The target is a helix-turn-helix transcriptional regulator from Mammaliicoccus.

Target sequence: MYKLKRKKFLVKLVEIDLNGNSFSKLVPINRSYLSNILTGKAKPSELMVLKFAKVLKCDVNEIFEVFDESGE

Starting minibinder sequence: MLDQVAEIIKRVAKELGFKVVEEEREEKIVSFKVENKNAEYIIDAAHNGKYVQLYIMKDDDLFFYQIEVEGHKSLSEEDLEIFYKAIKEELKKN

Predicted starting complex, target first:
Amino acid sequence: MYKLKRKKFLVKLVEIDLNGNSFSKLVPINRSYLSNILTGKAKPSELMVLKFAKVLKCDVNEIFEVFDESGE
Amino acid sequence: MLDQVAEIIKRVAKELGFKVVEEEREEKIVSFKVENKNAEYIIDAAHNGKYVQLYIMKDDDLFFYQIEVEGHKSLSEEDLEIFYKAIKEELKKN
Repeated sequence: MYKLKRKKFLVKLVEIDLNGNSFSKLVPINRSYLSNILTGKAKPSELMVLKFAKVLKCDVNEIFEVFDESGE
Repeated sequence: MLDQVAEIIKRVAKELGFKVVEEEREEKIVSFKVENKNAEYIIDAAHNGKYVQLYIMKDDDLFFYQIEVEGHKSLSEEDLEIFYKAIKEELKKN
């Protein structure tokens, strides 16, 4: 499962002149779903993770960490 | 300049009865978690030298604000007022 590195993601967005609104349109992703990913309430699928990395033109490991389903 | 935003966040939280439960300050981003009896917000401000971006998040609601700073080292009083009003308007809802 994947957990967003929120601070790294937000810094990456501003560095490439994107924001939550423009990013959500580019993926595309629902803004409410993006908010839940940012706050840690939702964990994106691998396919969604790849879409994030594609839009940001970075490696998945820069903005996501992999964790065990058991929460360890 | 992010320190200025951090102080605005703390001031609004105090004015509206929110407790700052997390505060992190880094070179390119400041991050806060604030809460009262009714709600918990995550507030982030990030910059790249041209823009300061503010995110205010509660559950599935995401509010975004941005100010162009054009390479200045600090935010003007007018810019700080914009962020103050934005944060206050969102936190007042709870």

Every structure and binding outcome here is a computational prediction, and none comes from an experiment.

The binder's loop residue Asp60 rests against the target's Ser32 and hydrogen-bonds to it through the backbone. Does Asp60→Gly give a stronger binder, a weaker binder or no change?

No change is predicted, so the starting design remains the template, the best design so far and the base for the next swap. Gly60 makes backbone bonds to target Ser32 and Asn36, while hydrogen bonds to target Asp17 and Ser35 are lost elsewhere. The aspartate side chain seems dispensable.

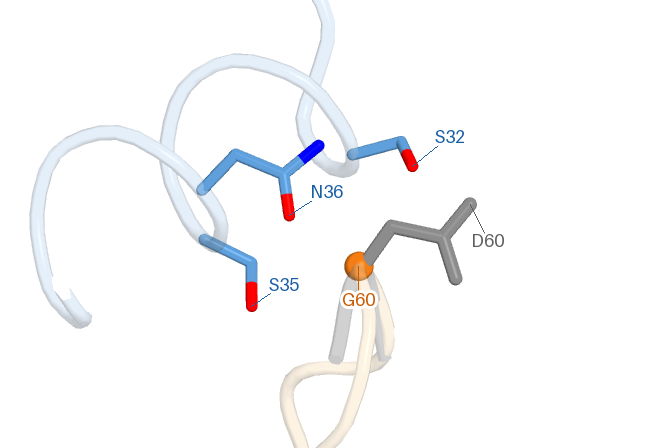
Asp60→Gly is shown with the old side chain in gray, the new residue in orange, and target Ser32, Ser35 and Asn36 in blue. These views use one predicted model apiece and draw its polar contacts as dashes; the text counts only contacts that most of the models share.

In the same binder loop, Asp59 forms a salt bridge with target Lys41 and a backbone hydrogen bond to target Ser35. Does Asp59→Gly raise binding?

It doesn't; predicted binding is flat, and the template stays. Glycine keeps the backbone bond and gives up the salt bridge, which may be worth little because water competes for surface charges.

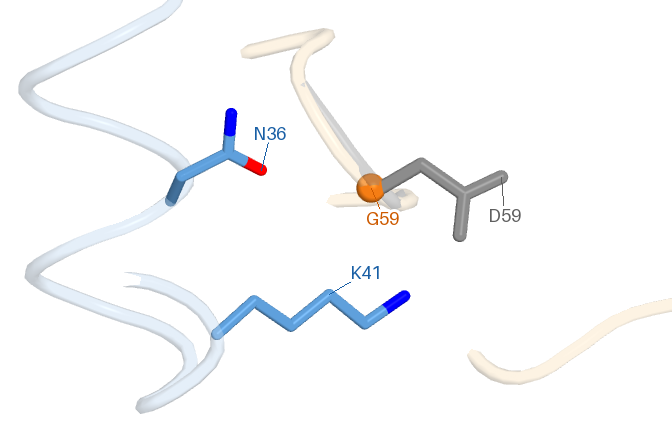
Asp59→Gly is shown with target Asn36 and Lys41.

Phe64, on the binder's fifth strand, lies against target Asn19. True or false: Phe64→Pro strengthens binding?

False; modelled binding gets weaker, and Phe64 stays. Proline only grazes target Asn21 and Arg31. Losing the aromatic packing probably hurts, and proline, which has no backbone NH, may also distort the strand.

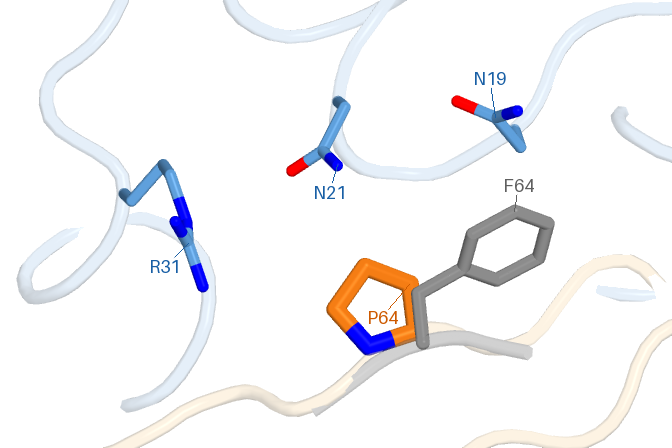
Phe64→Pro is shown with target Asn19, Asn21 and Arg31.

On that same strand, Leu62 leans on target Ser35 and makes a backbone hydrogen bond to target Arg31. Where does Leu62→Val belong: stronger, weaker or unchanged?

Much weaker, by prediction, and the variant is dropped. Valine keeps the same contacts, although binder Asp60 loses its backbone bond to target Ser32. The contacts hardly explain so large a fall; perhaps valine's branching close to the backbone shifts the neighboring loop.

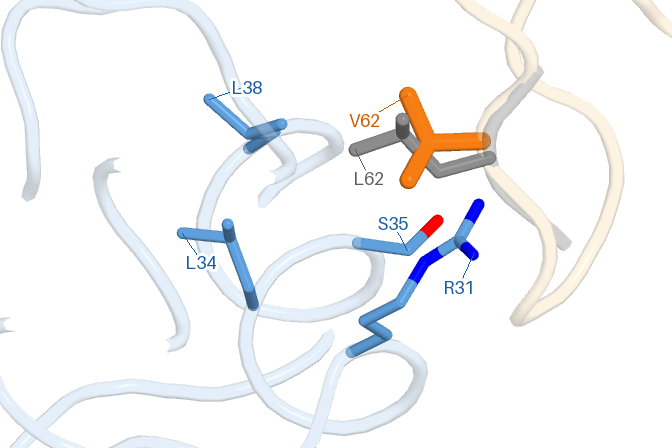
Leu62→Val is shown with target Arg31, Leu34, Ser35 and Leu38.

Ala46, on the binder's third strand, just brushes target Leu10 and Val14. Does Ala46→Tyr raise binding?

It doesn't; it sharply lowers predicted binding, so alanine stays. The variant cannot be placed reliably on the target, leaving no contacts to interpret. A plausible reason is that the gap between strand and target helix is too narrow for a tyrosine ring.

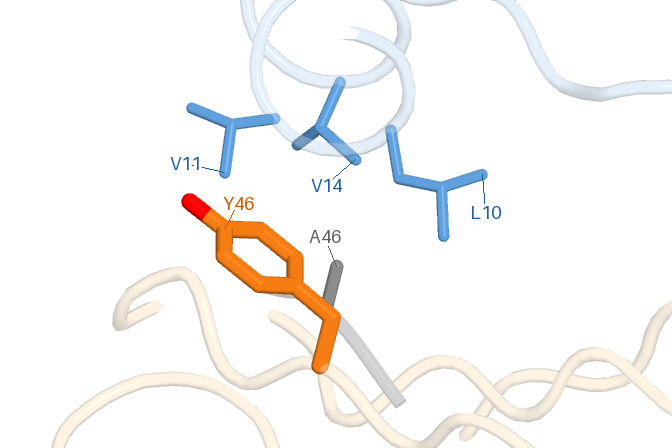
Ala46→Tyr is shown with target Leu10, Val11 and Val14.

Gln53, on the binder's fourth strand, presses against target Val14 and hydrogen-bonds to the backbone of target Leu18. Is it true that Gln53→Met strengthens binding?

No; computed binding gets far weaker, and the template is unchanged. Methionine touches target Val14 and Asn19, but the bond to Leu18 is gone, as is binder Tyr55's bond to the backbone of target Gly20. Hydrophobic contact apparently cannot replace these polar anchors.

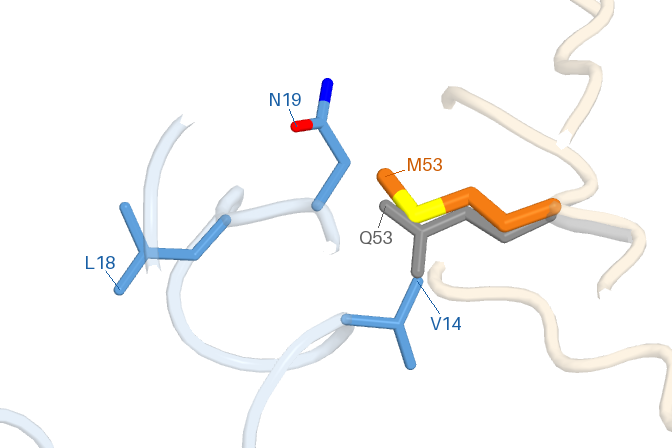
Gln53→Met is shown with target Val14, Leu18 and Asn19.

Asp61 begins the binder's fifth strand, its backbone hydrogen-bonded to target Ser35. Does Asp61→Ser make the binder stronger, weaker or no different?

Stronger, in the prediction, and this variant becomes the template. Serine keeps the bond, and binder Asp60 gains a backbone bond to target Asn36. A smaller, uncharged residue may settle more easily against the target helix and ease repulsion in a run of aspartates.

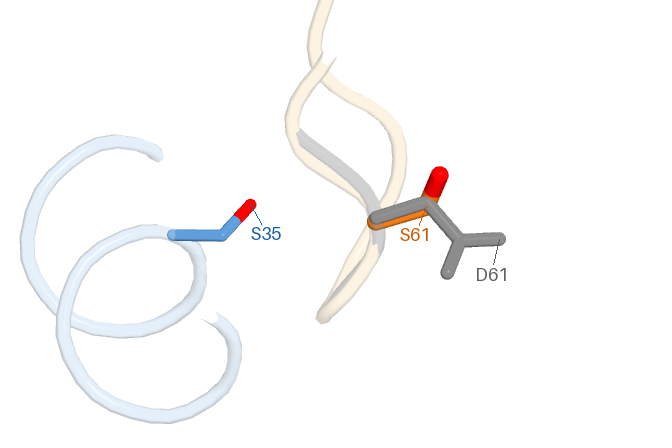
Asp61→Ser is shown with target Ser35.

The binder's loop residue Asn48 sits against target Val14 and hydrogen-bonds to its backbone. Does Asn48→Val improve binding?

It doesn't; expected binding falls steeply, and Asn48 stays. No trustworthy bound structure emerges. Valine's side chain cannot form hydrogen bonds, so the likely cost is the link to the target's backbone, though the loop's shape could suffer too.

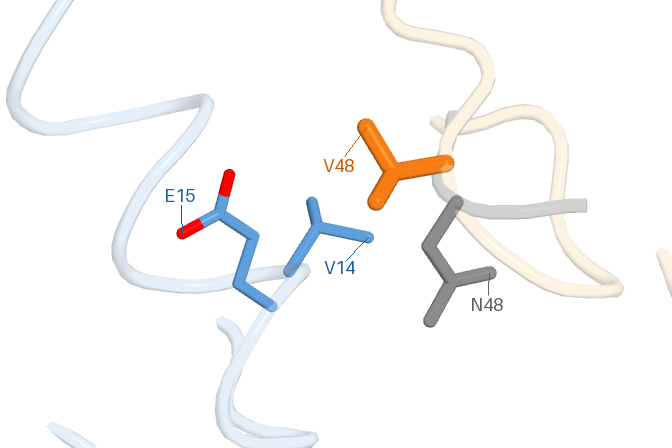
Asn48→Val is shown with target Val14 and Glu15.

With Ser61 beside it, binder Asp60 touches target Ser32 and makes backbone bonds to target Ser32 and Asn36. True or false: Asp60→Gly strengthens binding in this setting?

False; predicted binding is essentially unchanged, and the swap is not kept. Glycine preserves those backbone bonds, which probably matter more than the side chain does.

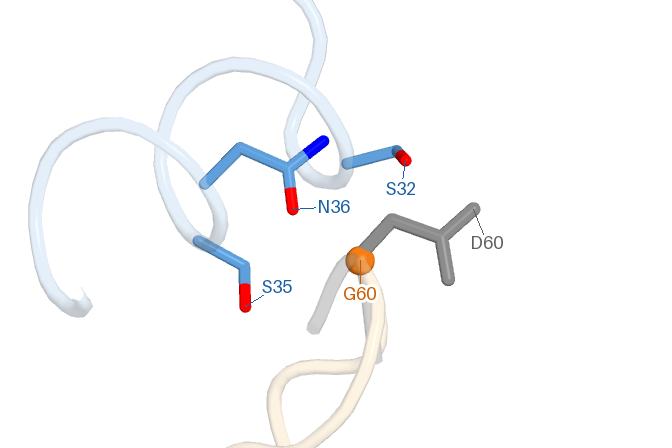
Asp60→Gly is shown with target Ser32, Ser35 and Asn36.

The binder's Ser61 holds target Ser35 through a backbone hydrogen bond. Which bin suits Ser61→Gly: stronger, weaker or no change?

No change is computed, so serine stays. Glycine retains the bond, while nearby contacts rearrange and binder Asp60 loses its bond to target Asn36. This suggests that the earlier gain owed more to removing aspartate than to that extra bond or to serine's hydroxyl.

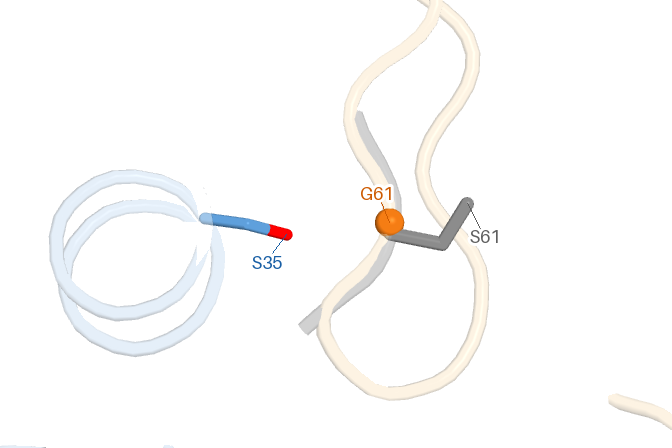
Ser61→Gly is shown with target Ser35.

Binder Asn48 still nestles against target Val14, bonded to its backbone. Does Asn48→Lys raise binding?

It doesn't; modelled binding is far lower, and the variant is discarded. Again the binder has no dependable placement. Lysine can donate hydrogen bonds yet fares badly like valine, so the site probably needs asparagine's short reach, neutral amide or backbone preferences.

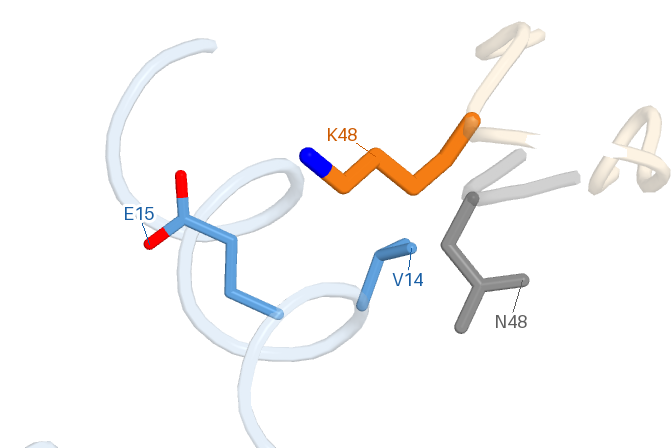
Asn48→Lys is shown with target Val14 and Glu15.

Binder Asp60 rests on target Ser32, with backbone bonds to that residue and target Asn36. True or false: Asp60→Ala strengthens binding?

False; the prediction hardly moves, and the template stands. Alanine keeps the packing on Ser32 and the bond to Asn36, though not the bond to Ser32. As with glycine, the negative charge appears unnecessary.

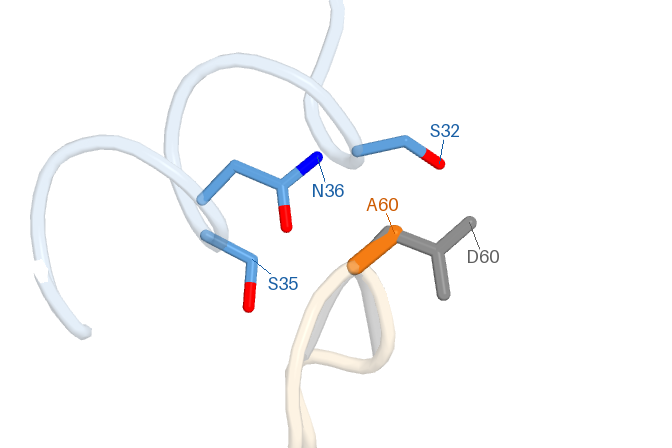
Asp60→Ala is shown with target Ser32, Ser35 and Asn36.

Tyr51, on the binder's fourth strand, makes only glancing contact with target Val14 and Asp17. Does Tyr51→Lys yield a stronger binder, a weaker one or no change?

A stronger binder is predicted, and Lys51 joins Ser61 in the template. Lysine forms a salt bridge with target Asp17. The gain likely comes from trading a poorly engaged ring for a flexible, positive side chain that reaches the acidic target loop.

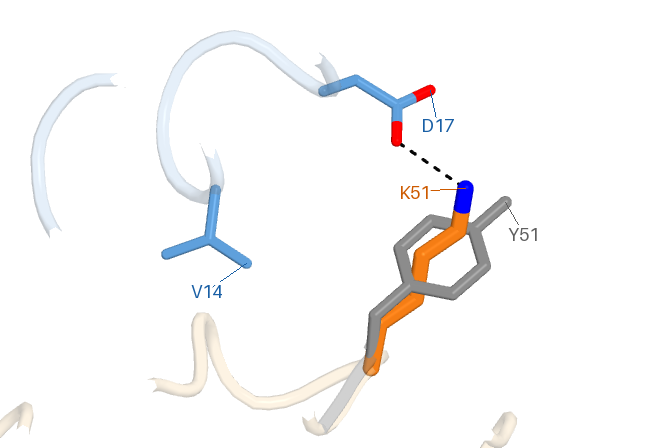
Tyr51→Lys is shown with target Val14 and Asp17.

Lys58, at the end of the binder's fourth strand, has no lasting contact with the target. Does Lys58→Gly increase binding?

It doesn't; it lowers computed binding, so lysine stays. Glycine skims target Ser35 and Lys41, while the adjoining binder loop loses backbone bonds to target Ser35 and Asn36 and its packing on target Ser32. Glycine's flexibility may loosen the strand that positions this loop.

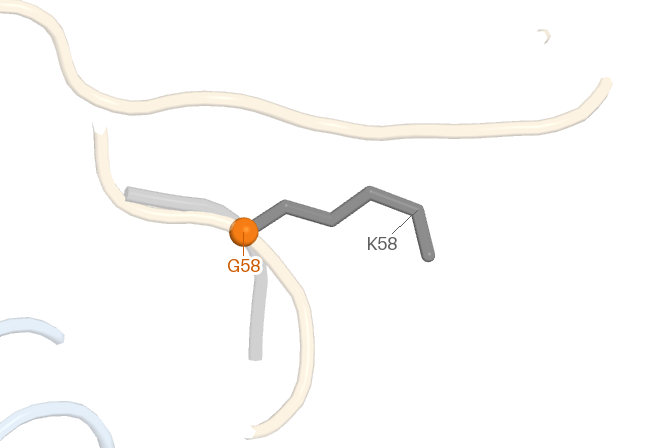
The binder's Lys58→Gly swap is shown, with no target residue near enough to draw.

In the template carrying Lys51 and Ser61, Asp60 still touches target Ser32 and makes backbone bonds to target Ser32 and Asn36. Is it true that Asp60→Gly strengthens binding here?

No; predicted binding is about the same, and Asp60 stays. The backbone bonds survive. Binder Met57 gains contact with target Thr39 and binder Asp59 loses its bond to target Ser35, shifts that may be minor or may cancel.

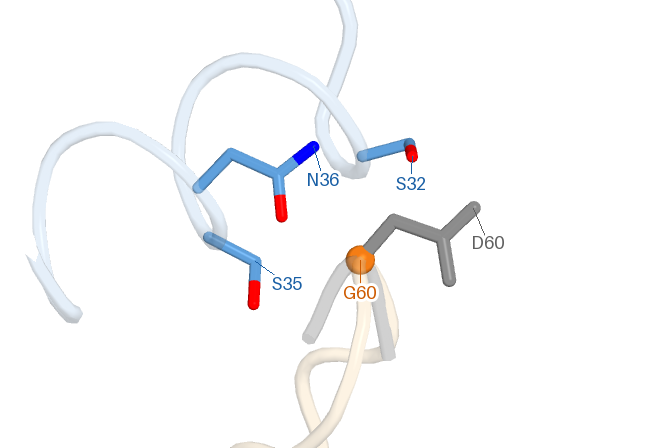
Asp60→Gly is shown with target Ser32, Ser35 and Asn36.

Binder Gln53 lies against target Val14 while bonding to the backbone of target Leu18. How does Gln53→Val sort: stronger, weaker or unchanged?

Weaker, as modelled, so glutamine stays. Valine scarcely reaches target Val14 and Asn19, and a new hydrogen bond from binder Gln66 to target Asn19 evidently does not compensate. Both valine and methionine lose the Leu18 bond, pointing to glutamine's amide as the useful feature.

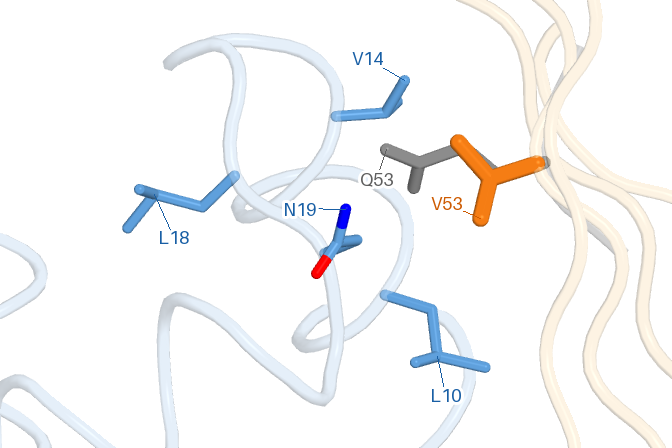
Gln53→Val is shown with target Leu10, Val14, Leu18 and Asn19.

Binder Ser61 meets the target through its backbone bond to Ser35. Does Ser61→Pro raise binding?

It doesn't; predicted binding drops, and serine stays. Proline makes no stable target contact, and binder Asp59 also loses its bond to target Ser35. Since glycine is tolerated, proline's missing NH and rigid ring are the likely causes.

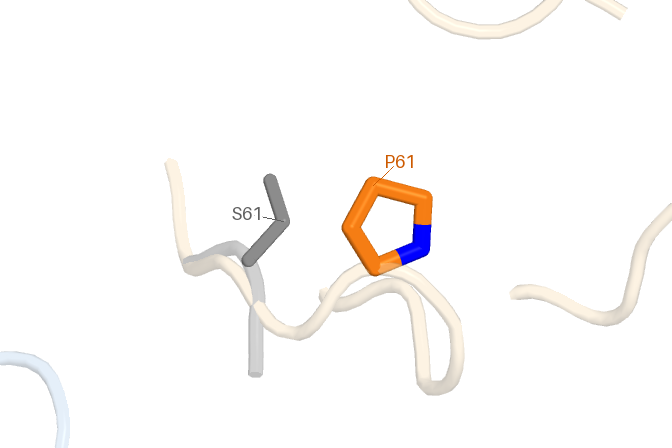
Ser61→Pro is shown with the old binder laid onto the new pose and no target residue near enough to draw.

Glu27, in a binder loop, makes no consistent contact with the target. True or false: Glu27→Lys strengthens binding?

False; computed binding is essentially unchanged, and the template stands. Lysine does not engage the target either, which probably explains why reversing the charge matters so little.

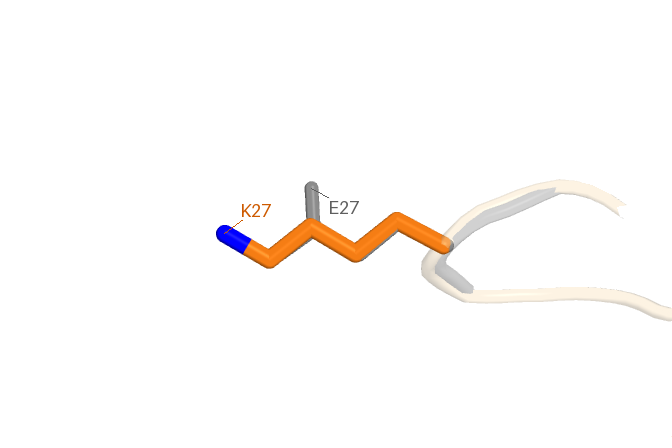
The binder's Glu27→Lys swap is shown, with no target residue near enough to draw.

Which design comes out best overall? It is the variant carrying Tyr51→Lys/Asp61→Ser, which has a confidently modelled interface and is predicted to bind far better than the start.

Final sequence: MLDQVAEIIKRVAKELGFKVVEEEREEKIVSFKVENKNAEYIIDAAHNGKKVQLYIMKDDSLFFYQIEVEGHKSLSEEDLEIFYKAIKEELKKN

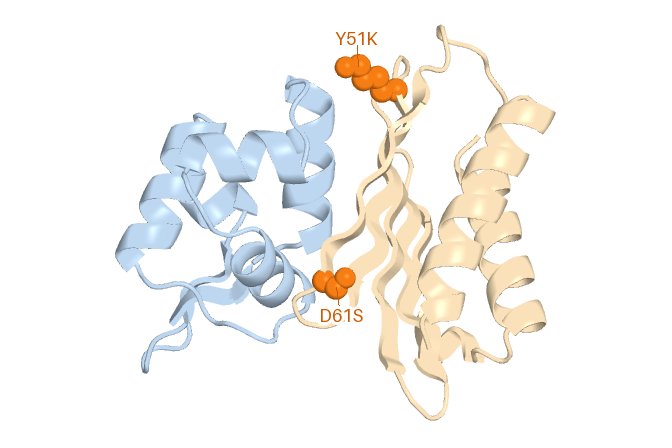
The whole final complex is shown with the target in pale blue, the binder in pale orange, and the Tyr51→Lys/Asp61→Ser side chains as orange spheres.

What, then, does this target want from a binder?

Around target Val14 and the following loop, the predictions favor well-placed polar groups: amides at binder positions 48 and 53 to bond with the target's backbone, and lysine at 51 to pair with target Asp17. They also favor a small alanine at binder position 46, and phenylalanine at 64 against target Asn19.

Along the target helix bearing Ser32, Ser35 and Asn36, binder residues 59 to 62 work largely through their backbone. Here the predictions favor serine or glycine at 61 and leucine at 62, while the aspartate at either 59 or 60 can be spared.

The modelled interface also pairs binder Glu24 and Glu26 with target Lys7, and binder Asp44 with target Arg6. Binder Ile29, Ile42, Tyr55 and Met57 cover a surface that includes target Leu10, Val11, Leu38 and Thr39. These acidic and hydrophobic residues look well matched, though no swap tests them.

In the binder, the predictions argue against a bulky ring at 46, replacing the amides at 48 or 53, valine at 62, proline at 61 or 64, and glycine at 58, where even a residue off the interface appears to hold its neighbors in place.